Student: Which surface of the target does this binder cover?

Tutor: Mainly the helices and loops near the C-terminus of 8-oxo-dGTP diphosphatase from an Akkermansiaceae bacterium. The structures and binding effects we discuss are all computed, with none measured in a laboratory.

Student: The target sequence is MLEVVCAVISDARGRILACRRGEGRHLGGLWEFPGGKVDAGESHSDALRRELQEELGIIVSVGNRLSAQVEWADGDVSIRLSAFHCKIIHGRAMALEHSEILWCDLSGLAALDWAEADLPILAEISGGFSGDPS

The starting design, a helical minibinder, is QRRRLSPEERERIRRIAREVERELERLRREGRGEREQAEQFLALLNRIERSGGPPELAPYVQEAKRAPNVVQILIIAQELKHLARRLLAAQ

A model of the two together, with the target as the first chain:
Amino acid sequence: MLEVVCAVISDARGRILACRRGEGRHLGGLWEFPGGKVDAGESHSDALRRELQEELGIIVSVGNRLSAQVEWADGDVSIRLSAFHCKIIHGRAMALEHSEILWCDLSGLAALDWAEADLPILAEISGGFSGDPS
Amino acid sequence: QRRRLSPEERERIRRIAREVERELERLRREGRGEREQAEQFLALLNRIERSGGPPELAPYVQEAKRAPNVVQILIIAQELKHLARRLLAAQ
């Protein structure tokens, strides 16, 4: 099982940061919540702080995990995506690894073209519940 | 375990995916008429349901019809689009 973490970063106005994958990446051009793989011996919170520093140039506080948890297979590897609420405590988000970043309210988020794995997370933050893959 | 789809089922799913994607793209370009977006997507979902769409899609159609707001409907529509594409790719 490969553990992956991502961040639902909200600002004081309740907007949430969405990040667009670069066109040359797997699923390029689709929107996602920022994050990455958890390294061996690394906590989920530490992985998230490291990834957000690398991808966005920010330092965050890592809050509660969302109930949505998405699992899928990529070849022979099972992947689990876990999402956490985050707030920026230092820095200003910059698109260091993404083609674009955008602060959106919920309506704006729903209008973006999302990577499939991120949709259950978006559903939860929008006041719904994530669909169960079955 | 993924069920095998007949040629007729594959073509029906392909048509559904195209219609959902076309509606999403149009509404993204036309902006923020949130009530109108819900009405158009709900009408599309009703057409899918009446056509006897694939049983894998039915829970998402029902969930969208029960959704409390337009934001949830649009998210479920994206999930439905991705599911349709996955069903086709599994063949």

I begin with the binder substitutions Arg28Glu and Arg86Ala. Arg28 rests on target Ala111 and Leu112, and Arg86 forms a salt bridge with target Glu116. Which way do they push predicted binding?

Tutor: Sharply downward, with no reliable pose. Removing positive charges probably suits this acidic surface poorly.

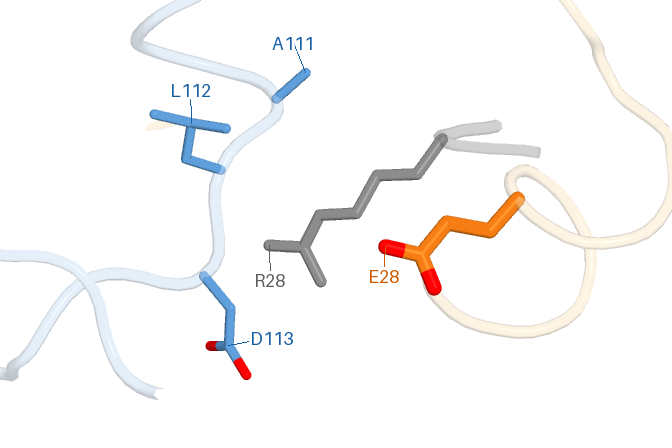
Arg28Glu near Ala111, Leu112 and Asp113, with the old side chain gray, the new one orange and target residues blue. Dashes in these pictures mark polar contacts in a single prediction; only those that persist from model to model count as bonds in the text.

Student: Next are Asn69Met, Glu79Asp and Lys81Arg. Asn69 grazes target Ser126, Glu79 lies against Leu119, and Lys81 pairs with Asp113. Is this likely to harm binding?

Tutor: Yes, severely, and the binder's placement becomes uncertain. A shorter acid may cover Leu119 poorly, but no substitution is isolated.

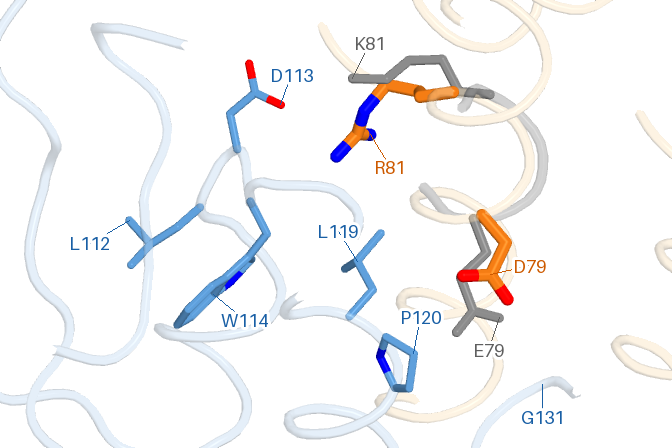
Glu79Asp and Lys81Arg laid onto the earlier pose, near target Asp113, Leu119 and Pro120.

Student: Take Arg28Lys, Gln72Asp and Arg86Met. Both arginines go, as does Gln72, which hydrogen-bonds to the backbone of target Ala123 and touches Gly128. True or false: predicted affinity rises.

Tutor: False; it falls steeply, without a dependable pose. Methionine cannot form a salt bridge, and aspartate cannot donate a hydrogen bond, so either loss may contribute.

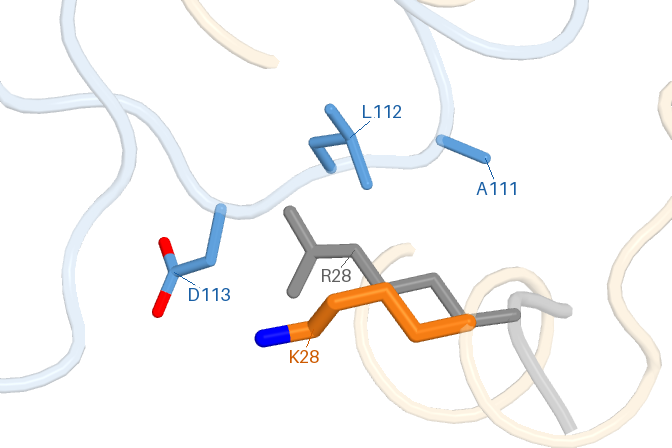
Arg28Lys near target Ala111, Leu112 and Asp113.

Student: Consider Glu34Lys, Glu63Asp and Gln78Leu. Glu34 hydrogen-bonds to target Ser107, and Glu63 touches Phe129. Gln78 contacts Leu119 and bonds to the backbone of Ala110, Leu112 and Trp114. Is this a predicted improvement?

Tutor: No, a regression, with the pose unresolved. Leucine has no amide to satisfy that backbone, which makes it a plausible suspect.

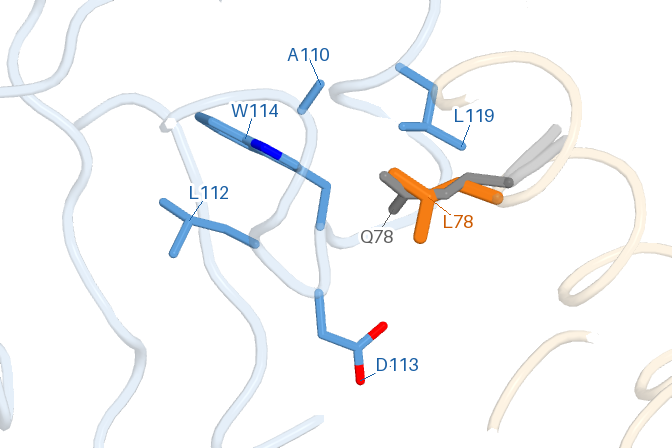
Gln78Leu near target Ala110, Leu112, Trp114 and Leu119.

Student: Glu63Met and Gln72Val replace the binder's contacts with target Phe129, Ala123 and Gly128. Where does modelled binding go?

Tutor: Far down, and no trustworthy pose emerges. Both positions lose their polar groups, and valine's branching is awkward in a helix; either could matter.

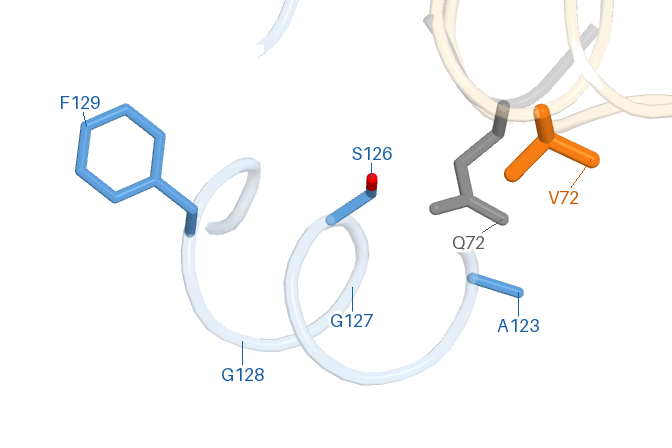
Gln72Val near target Ala123, Gly128 and Phe129.

Student: What about Glu63Gln, Ile73Met and Glu79Phe? Glu63 touches target Phe129, Ile73 has no lasting contact, and Glu79 meets Leu119. Is harm likely?

Tutor: No, a large benefit is predicted, and this becomes the working design. Phe79 spreads over target Leu119, Pro120 and Gly131, while binder Gln63 and Pro59 meet Pro133. Met73 stays off the interface. Covering a nonpolar patch and shedding acids near an acidic target could both help, though the credit cannot be divided.

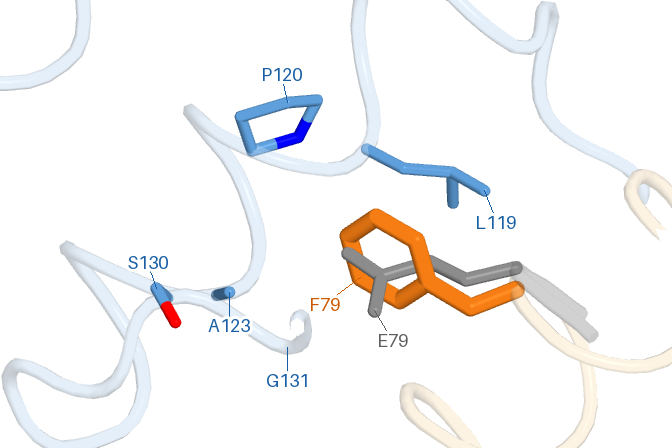
Glu79Phe near target Leu119, Pro120 and Gly131.

Student: Now Glu21His, Tyr60Trp and Arg86Asn. Glu21 sits near the like-charged target Asp113, Tyr60 touches Pro133, and Arg86 pairs with Glu116. True or false: computed affinity increases.

Tutor: False; it stays about level, so the working design stands. His21 contacts Asp113, Trp60 spans Gly131 to Pro133, and Asn86 hydrogen-bonds to Glu116, while binder Gln78 loses its bond to Trp114. Gains and losses may cancel.

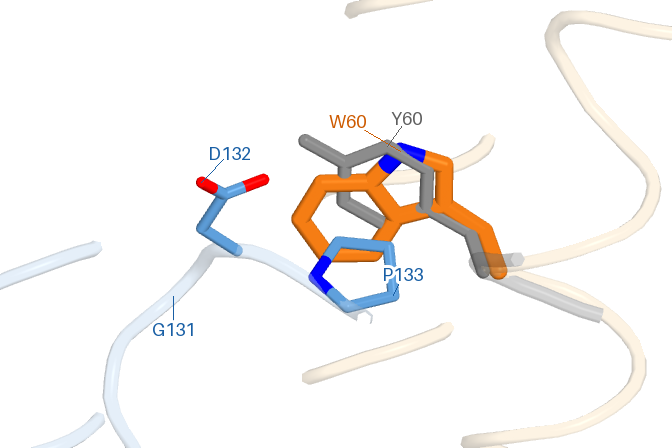
Tyr60Trp near target Gly131, Asp132 and Pro133.

Student: Gln78Leu and Phe79Tyr alter the amide that holds the target backbone and the ring over Leu119 and Pro120. Does the prediction improve?

Tutor: No, it worsens greatly, leaving no credible pose. Leucine again removes the backbone bonds, although tyrosine's hydroxyl may also fit badly.

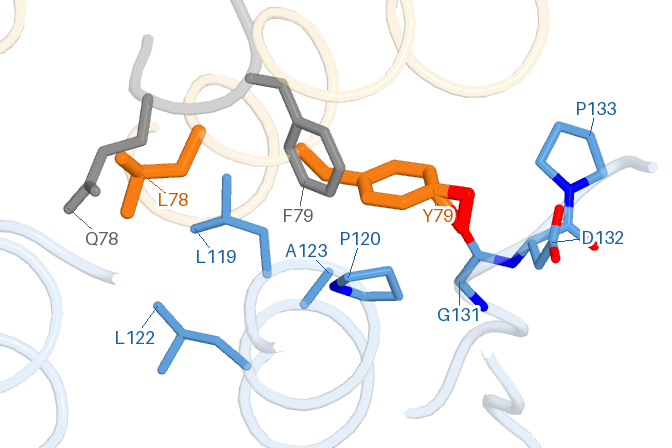
Gln78Leu and Phe79Tyr near target Leu119, Pro120 and Gly131.

Student: Glu19Gly and Gln37Ala replace residues with no persistent target contact. In which direction does predicted binding move?

Tutor: Upward, and both join the working design. Neither new residue touches the target. Elsewhere, binder Leu24 gains contact with Ala111 and Asp113, while Gln72 leaves Phe129 and Ile75 leaves Ala110. The helices may settle differently, but the contacts offer no direct explanation.

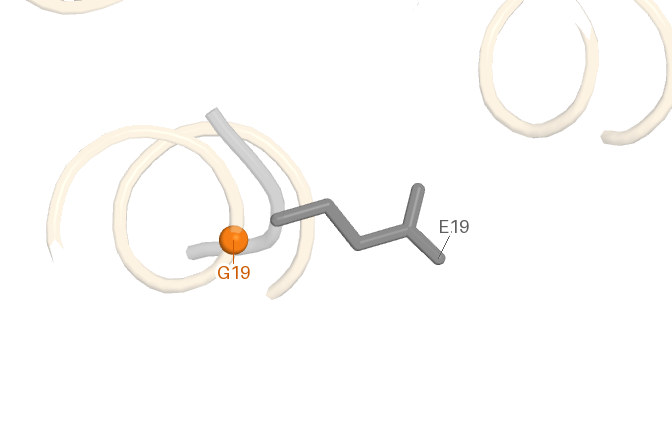
Glu19Gly, with no target residue close enough to be drawn.

Student: Then Leu27Asn, Val71Asp and Gln72Asn. Leu27 touches target Ala111, Val71 nestles against Leu106, Ser107 and Ala110, and Gln72 now just brushes Ser126. Should I expect harm?

Tutor: Yes, a heavy predicted loss, with no settled pose. Burying aspartate against Leu106 and Ala110 is probably costly.

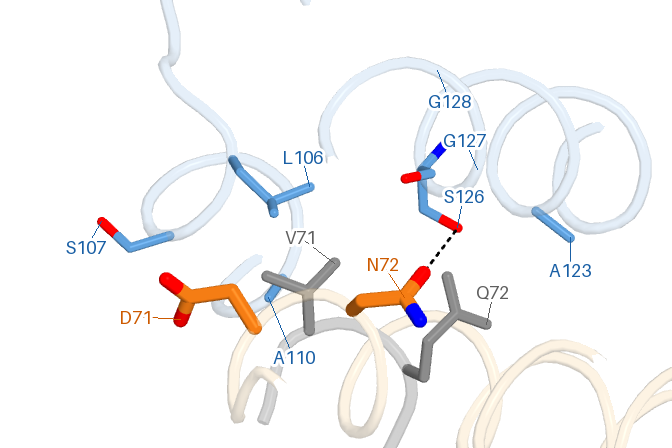
Val71Asp and Gln72Asn near target Leu106, Ala110 and Ser126.

Student: Try Leu24Thr, Leu74Phe and Lys81Arg. Leu24 contacts target Ala111 and Asp113, Leu74 sits on Ala110, and Lys81 pairs with Asp113. True or false: modelled affinity goes up.

Tutor: False; it drops a long way. Arg81 keeps the salt bridge, but Thr24 loses Asp113 and Phe74 hardly reaches Ala110. Poorer packing seems the likelier cause.

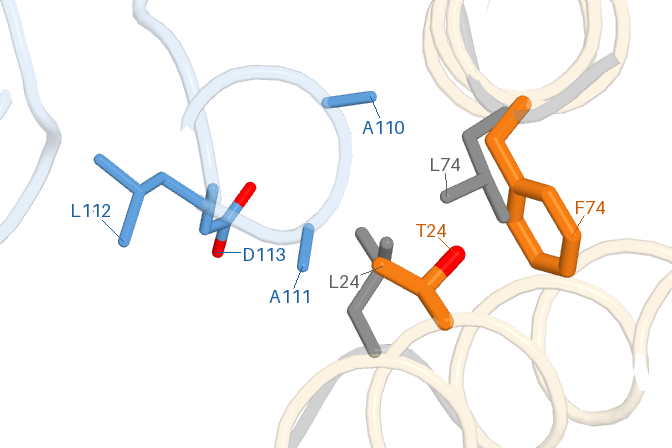
Leu24Thr and Leu74Phe near target Ala110, Ala111 and Asp113.

Student: Pro7Gly changes a residue away from the interface, and Leu24Phe changes that same leucine beside target Ala111 and Asp113. Is the variant predicted to bind better?

Tutor: No, worse. Phe24 retains only Ala111, so extra bulk seems no substitute for leucine's shape. Gly7 makes no lasting contact, but could loosen its helix.

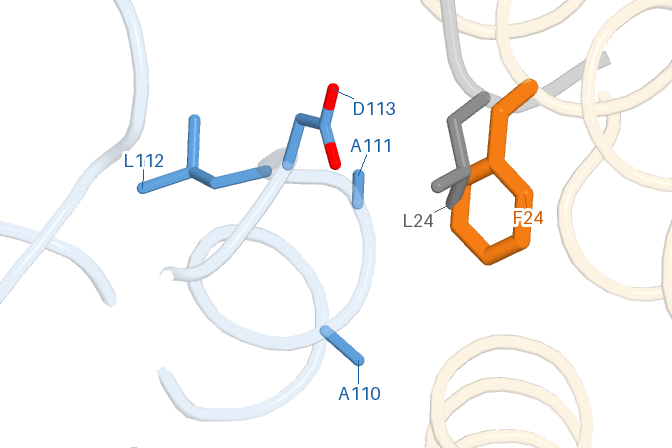
Leu24Phe near target Ala111 and Asp113.

Student: Leu24Met revisits that spot, and Glu34Asp shortens the partner of target Ser107. Which way does computed binding shift?

Tutor: Strongly downward. Met24 also loses Asp113, Asp34 only grazes Ser107, and binder Val71 leaves Ala110. The recurring loss at position 24 suggests leucine fits particularly well, though it never changes alone.

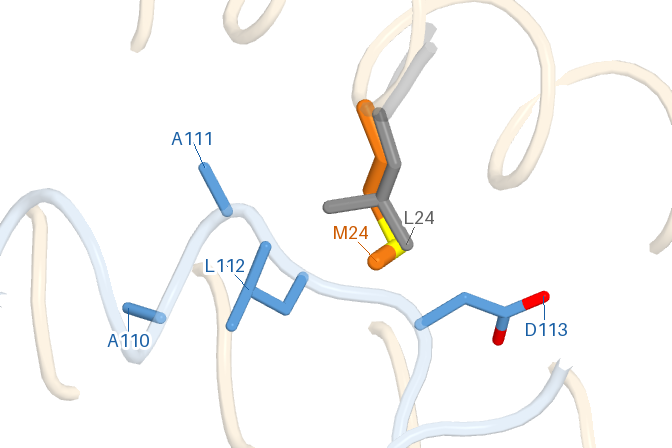
Leu24Met near target Ala111 and Asp113.

Student: Next, Arg28Leu, Pro68Met and Arg86Asn. Arg28 touches target Leu112 and lies near the like-charged target Arg20, loop residue Pro68 has no stable contact, and Arg86 pairs with Glu116. Is binding likely to suffer?

Tutor: Yes, badly, and the predicted pose is unreliable. Asn86 appears in an earlier neutral variant, so suspicion falls more on losing Arg28 or the loop's rigid proline.

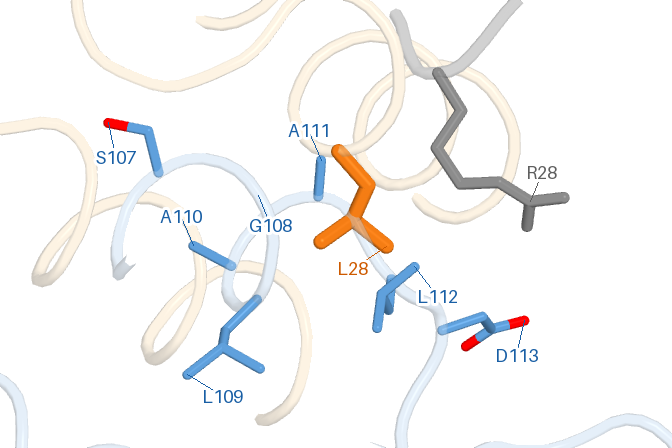
Arg28Leu laid onto the earlier pose, near target Ala111, Leu112 and Asp113.

Student: Consider Leu27Gln, Pro68Tyr and Phe79Trp. Leu27 meets target Ala111, Pro68 stays clear, and Phe79 now covers Leu119, Pro120 and Phe129. True or false: expected affinity climbs.

Tutor: False; it sinks considerably. Gln27 keeps Ala111, Tyr68 remains clear, and Trp79 trades Phe129 for Gly131. Binder Leu24 loses Asp113 and Glu34 loses its Ser107 bond, suggesting a disturbance across the interface.

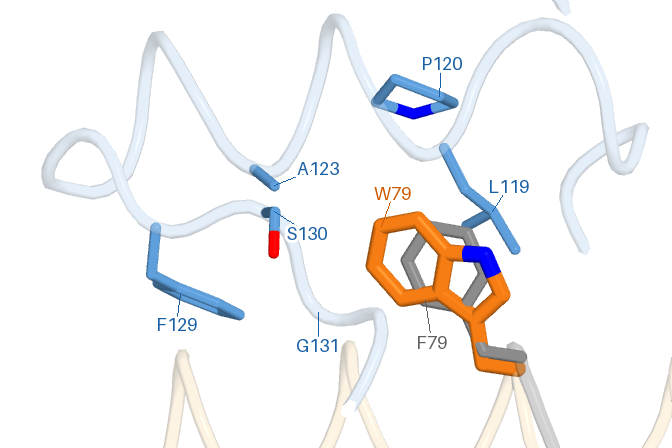
Phe79Trp near target Leu119, Pro120, Phe129 and Gly131.

Student: Now Arg10Lys, Gln72Glu and Gln78Asn. Arg10 is off the interface, Gln72 skims target Ser126, and Gln78 bonds to the backbone of Ala110, Leu112 and Trp114. Is that a modelled improvement?

Tutor: No, a step back. Lys10 stays away and Glu72 touches Phe129. Asn78 holds Leu112 and Trp114 but misses Ala110, probably because it is shorter. The added acid may also cost something.

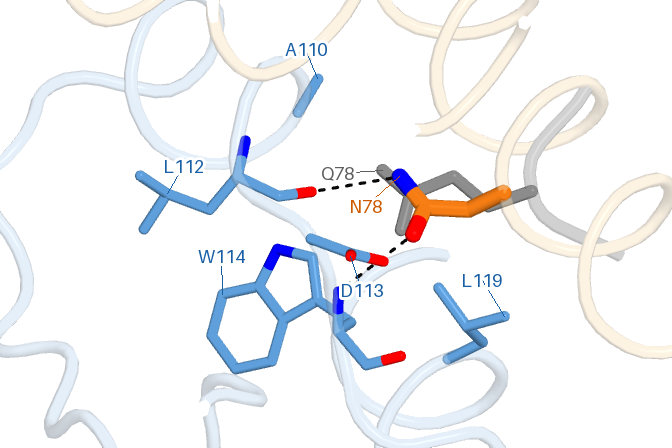
Gln78Asn near target Ala110, Leu112 and Trp114.

Student: Take Ile75Glu, Phe79Val and Lys81Leu. Ile75 lies against target Leu122, Ala123 and Phe129, Phe79 covers Leu119 and Pro120, and Lys81 pairs with Asp113. Where does predicted binding head?

Tutor: Steeply down, with no convincing pose. A charge in the nonpolar patch, a smaller cover for Leu119 and a missing salt bridge could each be responsible.

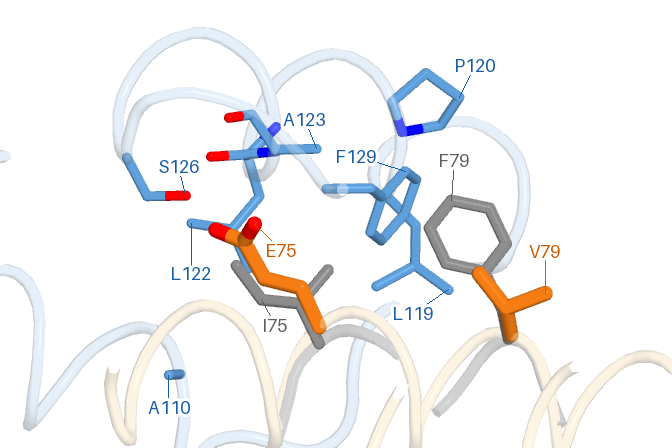
Ile75Glu and Phe79Val laid onto the earlier pose, near target Leu119, Leu122 and Phe129.

Student: What of Glu21Arg, Pro68Ile and Gln78Met? Glu21 is near target Asp113, Pro68 makes no regular contact, and Gln78 grips the target backbone. Are they likely to hurt?

Tutor: Yes, the predicted loss is large. Arg21 and Ile68 find no steady partner, and Met78 keeps only Leu119. The binder shifts, and its Leu24 and Leu27 leave Ala111. Losing the backbone bonds plausibly lets it slide.

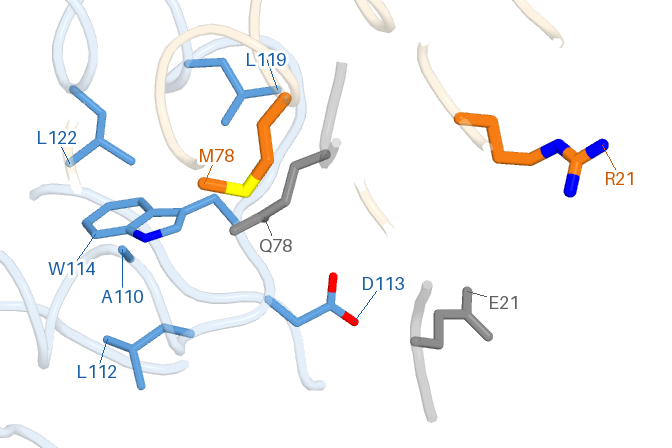
Gln78Met and Glu21Arg near target Leu112, Asp113, Trp114 and Leu119.

Student: Then Glu34Asp, Arg35Ala and Ile76Thr. Glu34 bonds to target Ser107, Arg35 has no sustained contact, and Ile76 touches Phe129. True or false: predicted affinity rises.

Tutor: True, and all three are kept. Asp34 holds the Ser107 bond this time, and Ala35 stays off the interface. Thr76 largely withdraws from Phe129 while binder Gln72 regains it. These small changes do not clearly explain the gain, but they suggest Asp34's fit depends on the substitutions around it.

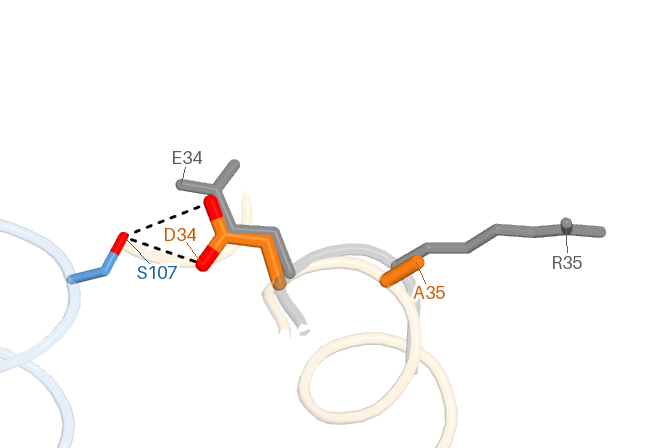
Glu34Asp and Arg35Ala near target Ser107.

Student: Which design comes out best overall?

Tutor: That last one, predicted to bind far better than the start, with a confidently modelled interface. It carries Glu19Gly, Glu34Asp, Arg35Ala, Gln37Ala, Glu63Gln, Ile73Met, Ile76Thr and Glu79Phe.

Its sequence is QRRRLSPEERERIRRIARGVERELERLRREGRGDAEAAEQFLALLNRIERSGGPPELAPYVQQAKRAPNVVQMLITAQFLKHLARRLLAAQ

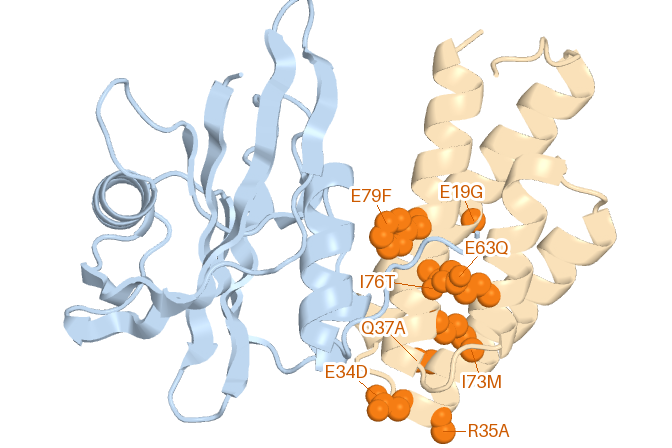
The final complex, with the target pale blue, the binder pale orange and side chains that differ from the start as orange spheres.

Student: So what does this target want from a binder?

Tutor: The predictions favor an interface built on the binder's fourth helix, with the caveat that substitutions always come in groups. Gln78 supplies an amide long enough to bond to the target backbone at Ala110, Leu112 and Trp114. Nonpolar Val71, Leu74, Ile75 and Phe79 cover target Leu106, Ala110, Leu119, Pro120 and Leu122. Lys81 and Arg86 complement target Asp113 and Glu116, though asparagine at 86 can be tolerated.

At the edges, they favor binder Leu24 against target Ala111 and Asp113, Arg28 by Leu112 and Glu100, a hydrogen-bond partner for Ser107 at position 34, and neutral Gln63 by Gly131 and Pro133. They disfavor acids at binder positions 71, 75 and 79, shortening or removing the amide at 78, larger rings at 74 and 79, and replacing Leu24, Arg28 or Pro68.